# Mutations in a minibinder against a PIN domain-containing protein

The target was a PIN domain-containing protein from Alphaproteobacteria.

Target sequence: MAALPCLVTAKVAGTENQTRFVIDSSVVIPWYLEQSLTPISLLFLQRLEHCQAPGVISSHVSQVLWSYCQEDLLSGTVGAAALRHFRRAMKHKITPSEDLADRALEISLDLRLAPPLCLYFALAERQEADLVTAFQPFHEAVRGTPYAAMVTDLRTFH

Starting binder sequence: SRSLDHPYTVAVELGGALVFFLAGGDRAYVLIDDDESPLAGLDDAATREEYREEIREQLRREFPDASDEQVEEQVDLLMAALEEAAR

The predicted pose of the binder on its target:
Amino acid sequence: MAALPCLVTAKVAGTENQTRFVIDSSVVIPWYLEQSLTPISLLFLQRLEHCQAPGVISSHVSQVLWSYCQEDLLSGTVGAAALRHFRRAMKHKITPSEDLADRALEISLDLRLAPPLCLYFALAERQEADLVTAFQPFHEAVRGTPYAAMVTDLRTFH
Amino acid sequence: SRSLDHPYTVAVELGGALVFFLAGGDRAYVLIDDDESPLAGLDDAATREEYREEIREQLRREFPDASDEQVEEQVDLLMAALEEAAR
Repeated sequence: MAALPCLVTAKVAGTENQTRFVIDSSVVIPWYLEQSLTPISLLFLQRLEHCQAPGVISSHVSQVLWSYCQEDLLSGTVGAAALRHFRRAMKHKITPSEDLADRALEISLDLRLAPPLCLYFALAERQEADLVTAFQPFHEAVRGTPYAAMVTDLRTFH
Repeated sequence: SRSLDHPYTVAVELGGALVFFLAGGDRAYVLIDDDESPLAGLDDAATREEYREEIREQLRREFPDASDEQVEEQVDLLMAALEEAAR
């Protein structure tokens, strides 16, 4: 039996006290192309006031949308519309990557993970936020380090 | 080259707002660019028929090899998703 269709637009969270989140492209892409993670990823679209990201996320989202267009899984028109919607949705929720660069390099040296990827960790640390991600290299990089405490797996989020 | 037999996304302008439909199998998700604007029109039969035609035309543009029967089945699915979202 198919799951009920759902509308994901502006929904106001109640009076609940909620954790701050940093999100990456693995959370965003299922907003625009149905995947097994789409239902759980849409919970973050409903709570955008609690979400933020480093500026590099726009490049990461663009890269994945481009790949899907190259694989003919998404038309170029839909890809462009998705990026435009994403940028509007995240307006005022982006920290410029240059503001995070020094700390991102330090974390990169600790984790042996490329500095552009460590911008997410730098932002999460600064904001005392959870980095929510399904991107396995993030989880692998932090395993056994103190950074693991700031990373939450999208696939098990509830 | 894309087929209605596989998961797809289409973006359709309905009631002046851009609506994304994420379809796969017998279900669809609806993402609306402008909150609730298209949903407000769904209690009007003429508006529902206008929306069906807009969706049908977009699916024909995106999936030119799909049969009329396939397109109409997807129009039914996407309209049902839109109506469910309005509840």

All structures and binding outcomes described here were predicted computationally rather than measured.

## 1. D26W, D33W and D35Q

The binder loop mutations D26W, D33W and D35Q were predicted to weaken binding greatly relative to the starting design. D33 had rested against target H85 and formed a salt bridge with target R88, which tryptophan cannot make. That loss may have contributed, but the mutant could not be placed reliably on the target.

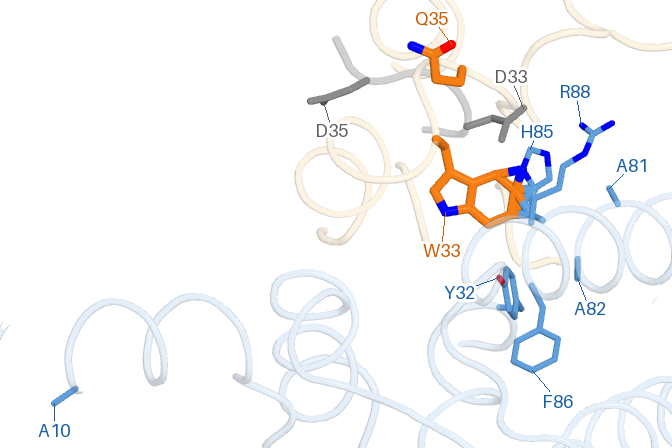
D33W and D35Q near target H85 and R88, with old side chains gray, new ones orange and target residues blue. Each close-up shows one of several predicted models, with close polar atoms joined by dashes; the text goes by what most predictions agree on, which may be fewer bonds.

## 2. T9L, A11L and A28F

Predicted binding was much weaker with the strand mutations T9L, A11L and A28F. T9 had hydrogen-bonded to the backbone of target Y32 and contacted target V78. No dependable complex emerged; losing the hydroxyl or crowding the interface with larger side chains could have been responsible.

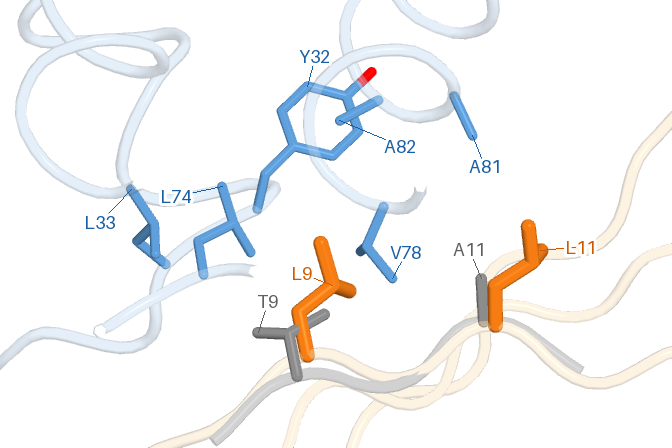
T9L and A11L near target Y32 and V78.

## 3. R27V and L31I

R27V and L31I, both in strand 3, were predicted to destabilize the complex severely. R27 had only grazed the target, whereas L31 had nestled against target Y32, L45 and H85. The mutant's placement was uncertain, but β-branched isoleucine may have fitted this patch poorly.

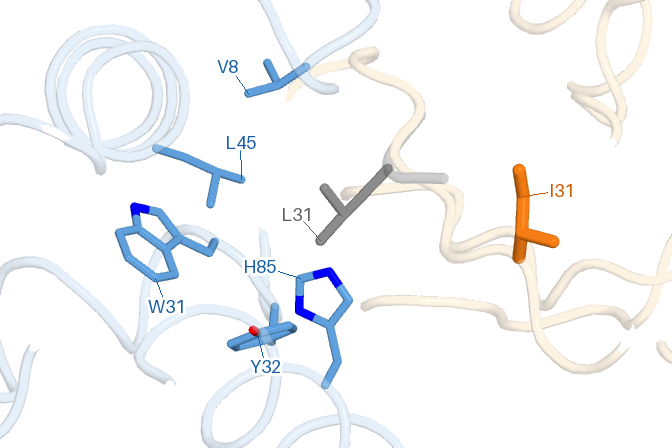
L31I overlaid on the earlier complex, near target Y32, L45 and H85.

## 4. Y29A and E62K

The mutant carrying Y29A in strand 3 and E62K in helix 2 was expected to be a far weaker binder. No reliable arrangement was found. Alanine removed a ring that had covered target C6, E34, T38, P39 and L42, plausibly a greater loss than the marginal contacts of binder E62.

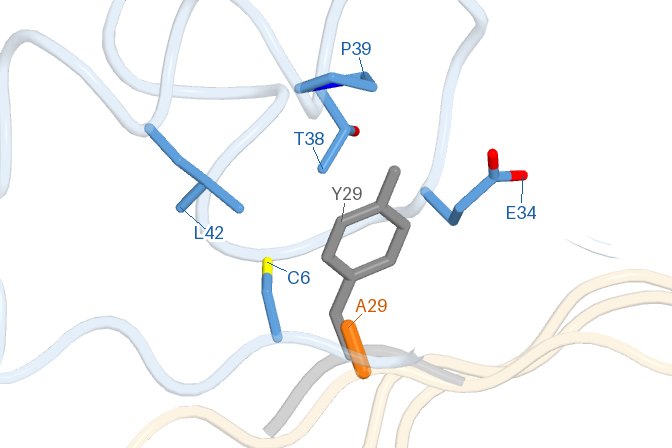
Y29A overlaid on the earlier complex, near target E34, T38, P39 and L42.

## 5. R27Q and A85V

R27Q in strand 3 and A85V in helix 3 were predicted to strengthen binding, and this mutant became the running best. The binder shifted: V85 met target C6 where alanine had met target L7, while binder R2 and F20 gained contacts with target L73 and Y32, respectively. Q27 stayed peripheral. Neither mutation could be credited alone.

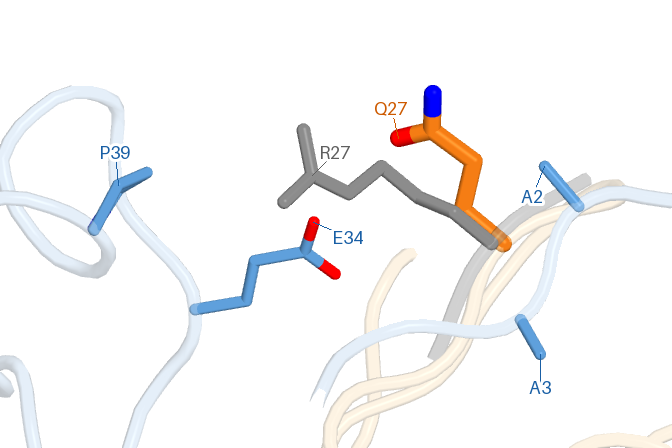
R27Q near target A2, A3 and E34.

## 6. S1Q and L18M

Adding S1Q at the N-terminus and L18M in strand 2 left predicted binding essentially unchanged, and neither was kept. Both sat at the interface's edge: residue 1 still brushed target D72, and residue 18 lost only a glancing contact with target A81.

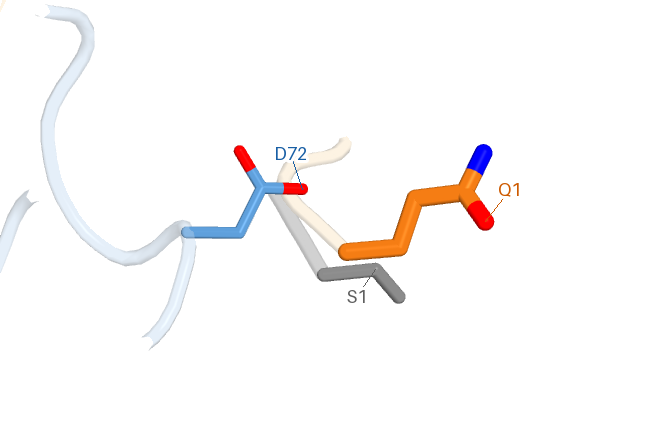
S1Q beside target D72.

## 7. D26S, Q27E and Y29S

With D26S, Q27E and Y29S, in and just before strand 3, predicted binding was weaker than for the running best. The binder moved, and S29 merely grazed target E34, whereas tyrosine had lain across target E34, T38, P39 and L42. Serine was probably too small for this surface, although residues 26 and 27 also lost faint contacts.

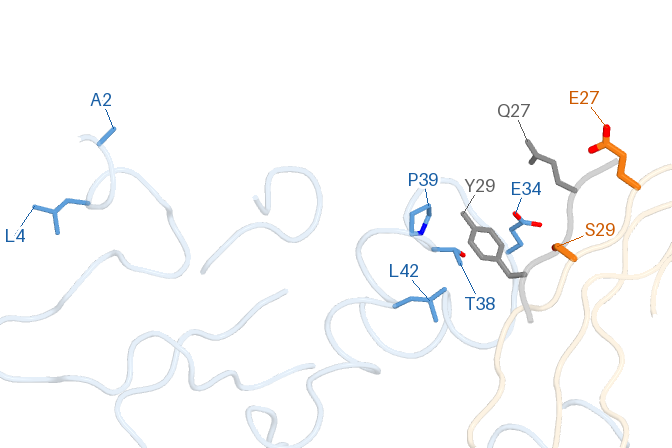
Y29S and Q27E near target E34, T38, P39 and L42.

## 8. L22R, D34T and E84K

Together, L22R, D34T and E84K were predicted to destabilize the complex greatly. In strand 2, R22 gained a salt bridge with target E34 and hydrogen bonds to the target backbone at P30, W31 and L33, but lost leucine's contact with target Y32. Binder Y29 lost its packing against target E34 and T38, loop residue 34 left target T9, and residue 84 in helix 3 remained unengaged. The new polar bonds may not have repaid the lost packing and the cost of burying a charge.

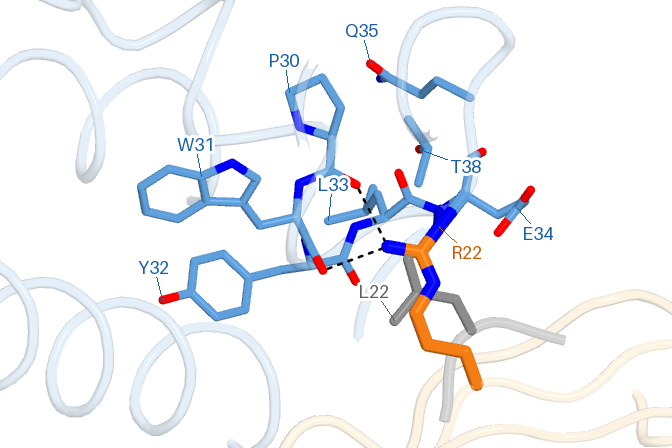
L22R near target P30, W31, Y32, L33 and E34.

## 9. R2Y and Y29F

The R2Y and Y29F mutant was expected to be a weaker binder. In the N-terminal loop, Y2 exchanged a salt bridge with target D72 for a hydrogen bond to the backbone of target L74. F29, lacking the hydroxyl, left target L42 and reached target L4 and P5. Either change could have accounted for the decline.

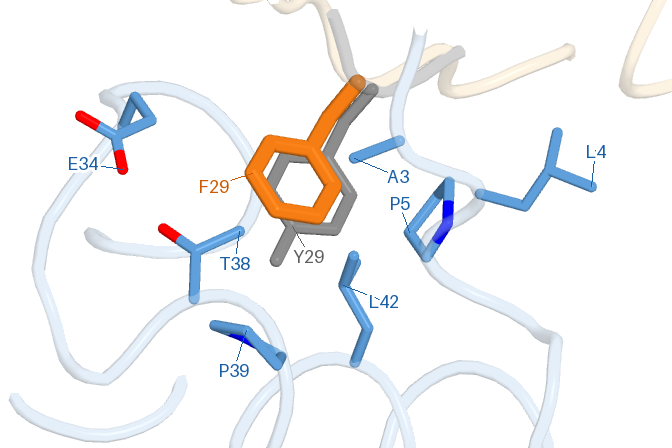
Y29F near target L4, P5, T38 and L42.

## 10. D34E and L39Y

Predicted binding was far weaker after D34E in a loop and L39Y in helix 1. D34 had contacted target T9, while L39 had no consistent target partner. The mutant's position was unresolved, and these contacts did not explain so large an effect.

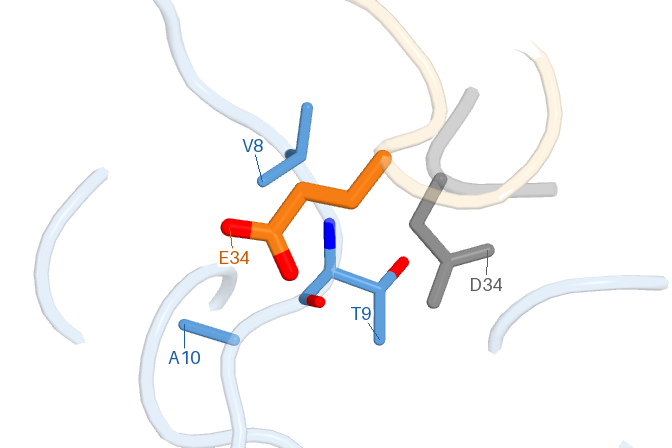
D34E overlaid on the earlier complex, near target V8, T9 and A10.

## 11. F20L, L22V and Q27R

F20L, L22V and the reversion Q27R were predicted to stabilize the complex greatly, giving a new running best. In strand 2, L20 kept target Y32 and A81 but released A82 and H85, while V22 retained target Y32, L33 and E34. R27 made no lasting contact.

Binder Y29 gained hydrogen bonds to the backbone of target P30 and W31, and binder P7 reached target E34, although binder R2 lost its salt bridge. The smaller hydrophobic side chains may have let the sheet settle more favorably, but no mutation was tested alone.

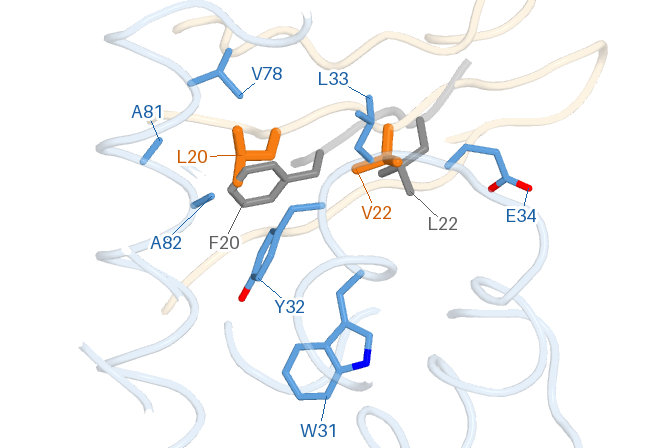
F20L and L22V near target Y32, L33, E34 and A81.

## 12. L20F and V85L

Combining L20F with V85L was predicted to weaken binding. F20 regained target A82 and H85 but lost target Y32, and L85 lost valine's contacts with target P5 and C6. The binder shifted and its Y29 lost both hydrogen bonds, consistent with a bulky residue 20 hindering the sheet's fit.

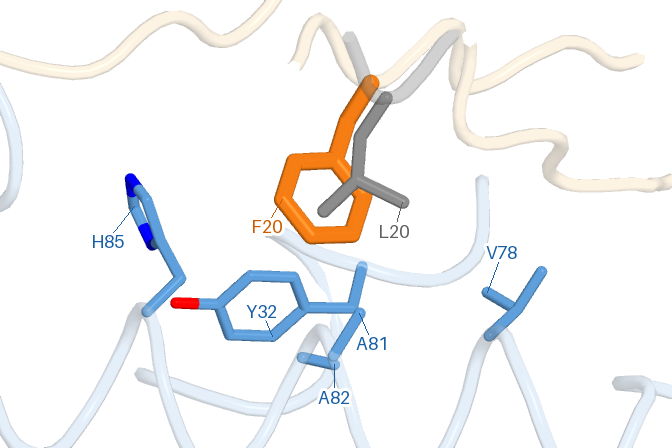
L20F near target Y32, A81, A82 and H85.

## 13. Q74R and V85A

The helix 3 mutant with Q74R and V85A was expected to be a stronger binder and became the running best. Neither new residue consistently touched the target, and valine's contacts with target P5 and C6 disappeared, so the contacts did not explain the gain.

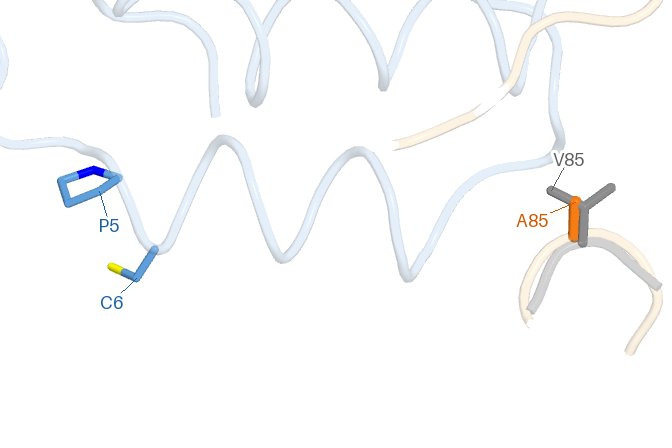
V85A near target P5 and C6.

## 14. G24S, I32V and E54R

G24S, I32V and E54R made no appreciable difference to predicted binding and were not retained. S24 in strand 2 leaned on target E34, loop residue V32 skimmed target V8 and H85, and R54 in helix 2 had no persistent target contact. Binder R2 recovered its salt bridge with target D72, without evident net benefit.

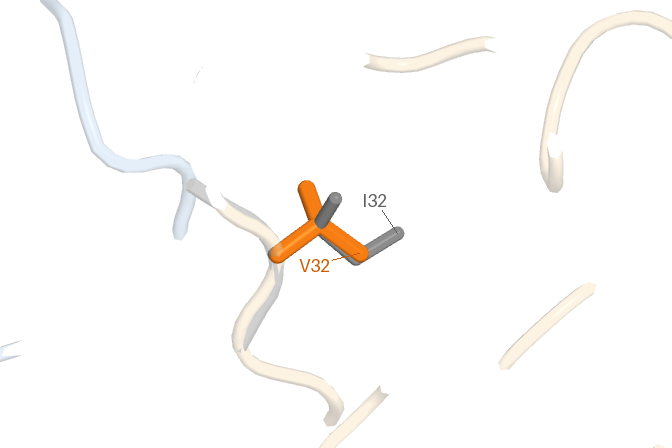
I32V, with the earlier binder overlaid on the new complex and no target residue near enough to draw.

## 15. V22S and I32F

V22S and I32F were predicted to weaken binding sharply, leaving the running best in place. No trustworthy placement was obtained. Polar serine may have sacrificed valine's packing against target Y32, L33 and E34, or phenylalanine may have disturbed the loop following strand 3.

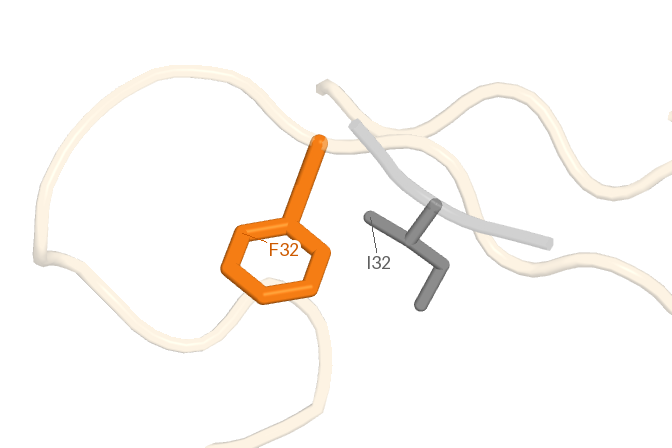
I32F overlaid on the earlier complex, with no target residue within drawing range.

## Final design and target preferences

Mutant 13 was the overall best and was expected to be a far stronger binder than the starting design. After the reversions at positions 27 and 85, it differed only by F20L, L22V and Q74R.

Final binder sequence: SRSLDHPYTVAVELGGALVLFVAGGDRAYVLIDDDESPLAGLDDAATREEYREEIREQLRREFPDASDEQVEERVDLLMAALEEAAR

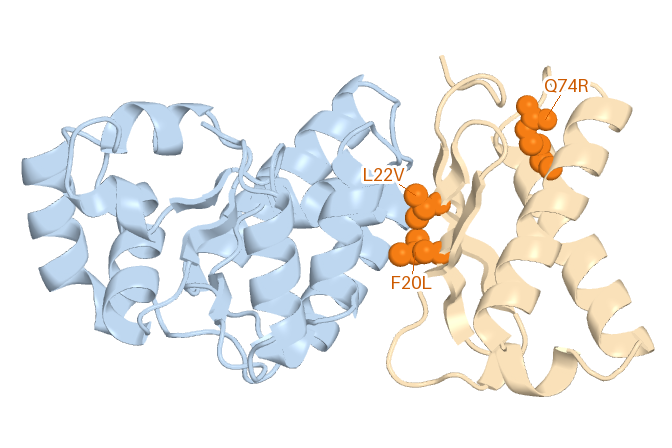
The final complex, with the target pale blue, the binder pale orange and side chains differing from the start as orange spheres.

The predictions favored a binder sheet presenting moderately sized hydrophobic residues, L20, V22 and L31, around target Y32. Tyrosine suited binder position 29, covering target T38 and L42 while hydrogen-bonding to the target backbone. Binder T9 supplied a hydrogen bond to the backbone of target Y32, and acidic D33 paired with target R88, whereas the salt bridge from binder R2 appeared dispensable.

Although mutations were always tested in combination, the predictions argued against charged or polar residues at binder position 22, phenylalanine at 20, isoleucine at 31, replacement of Y29, and bulky hydrophobic substitutes for T9 or D33.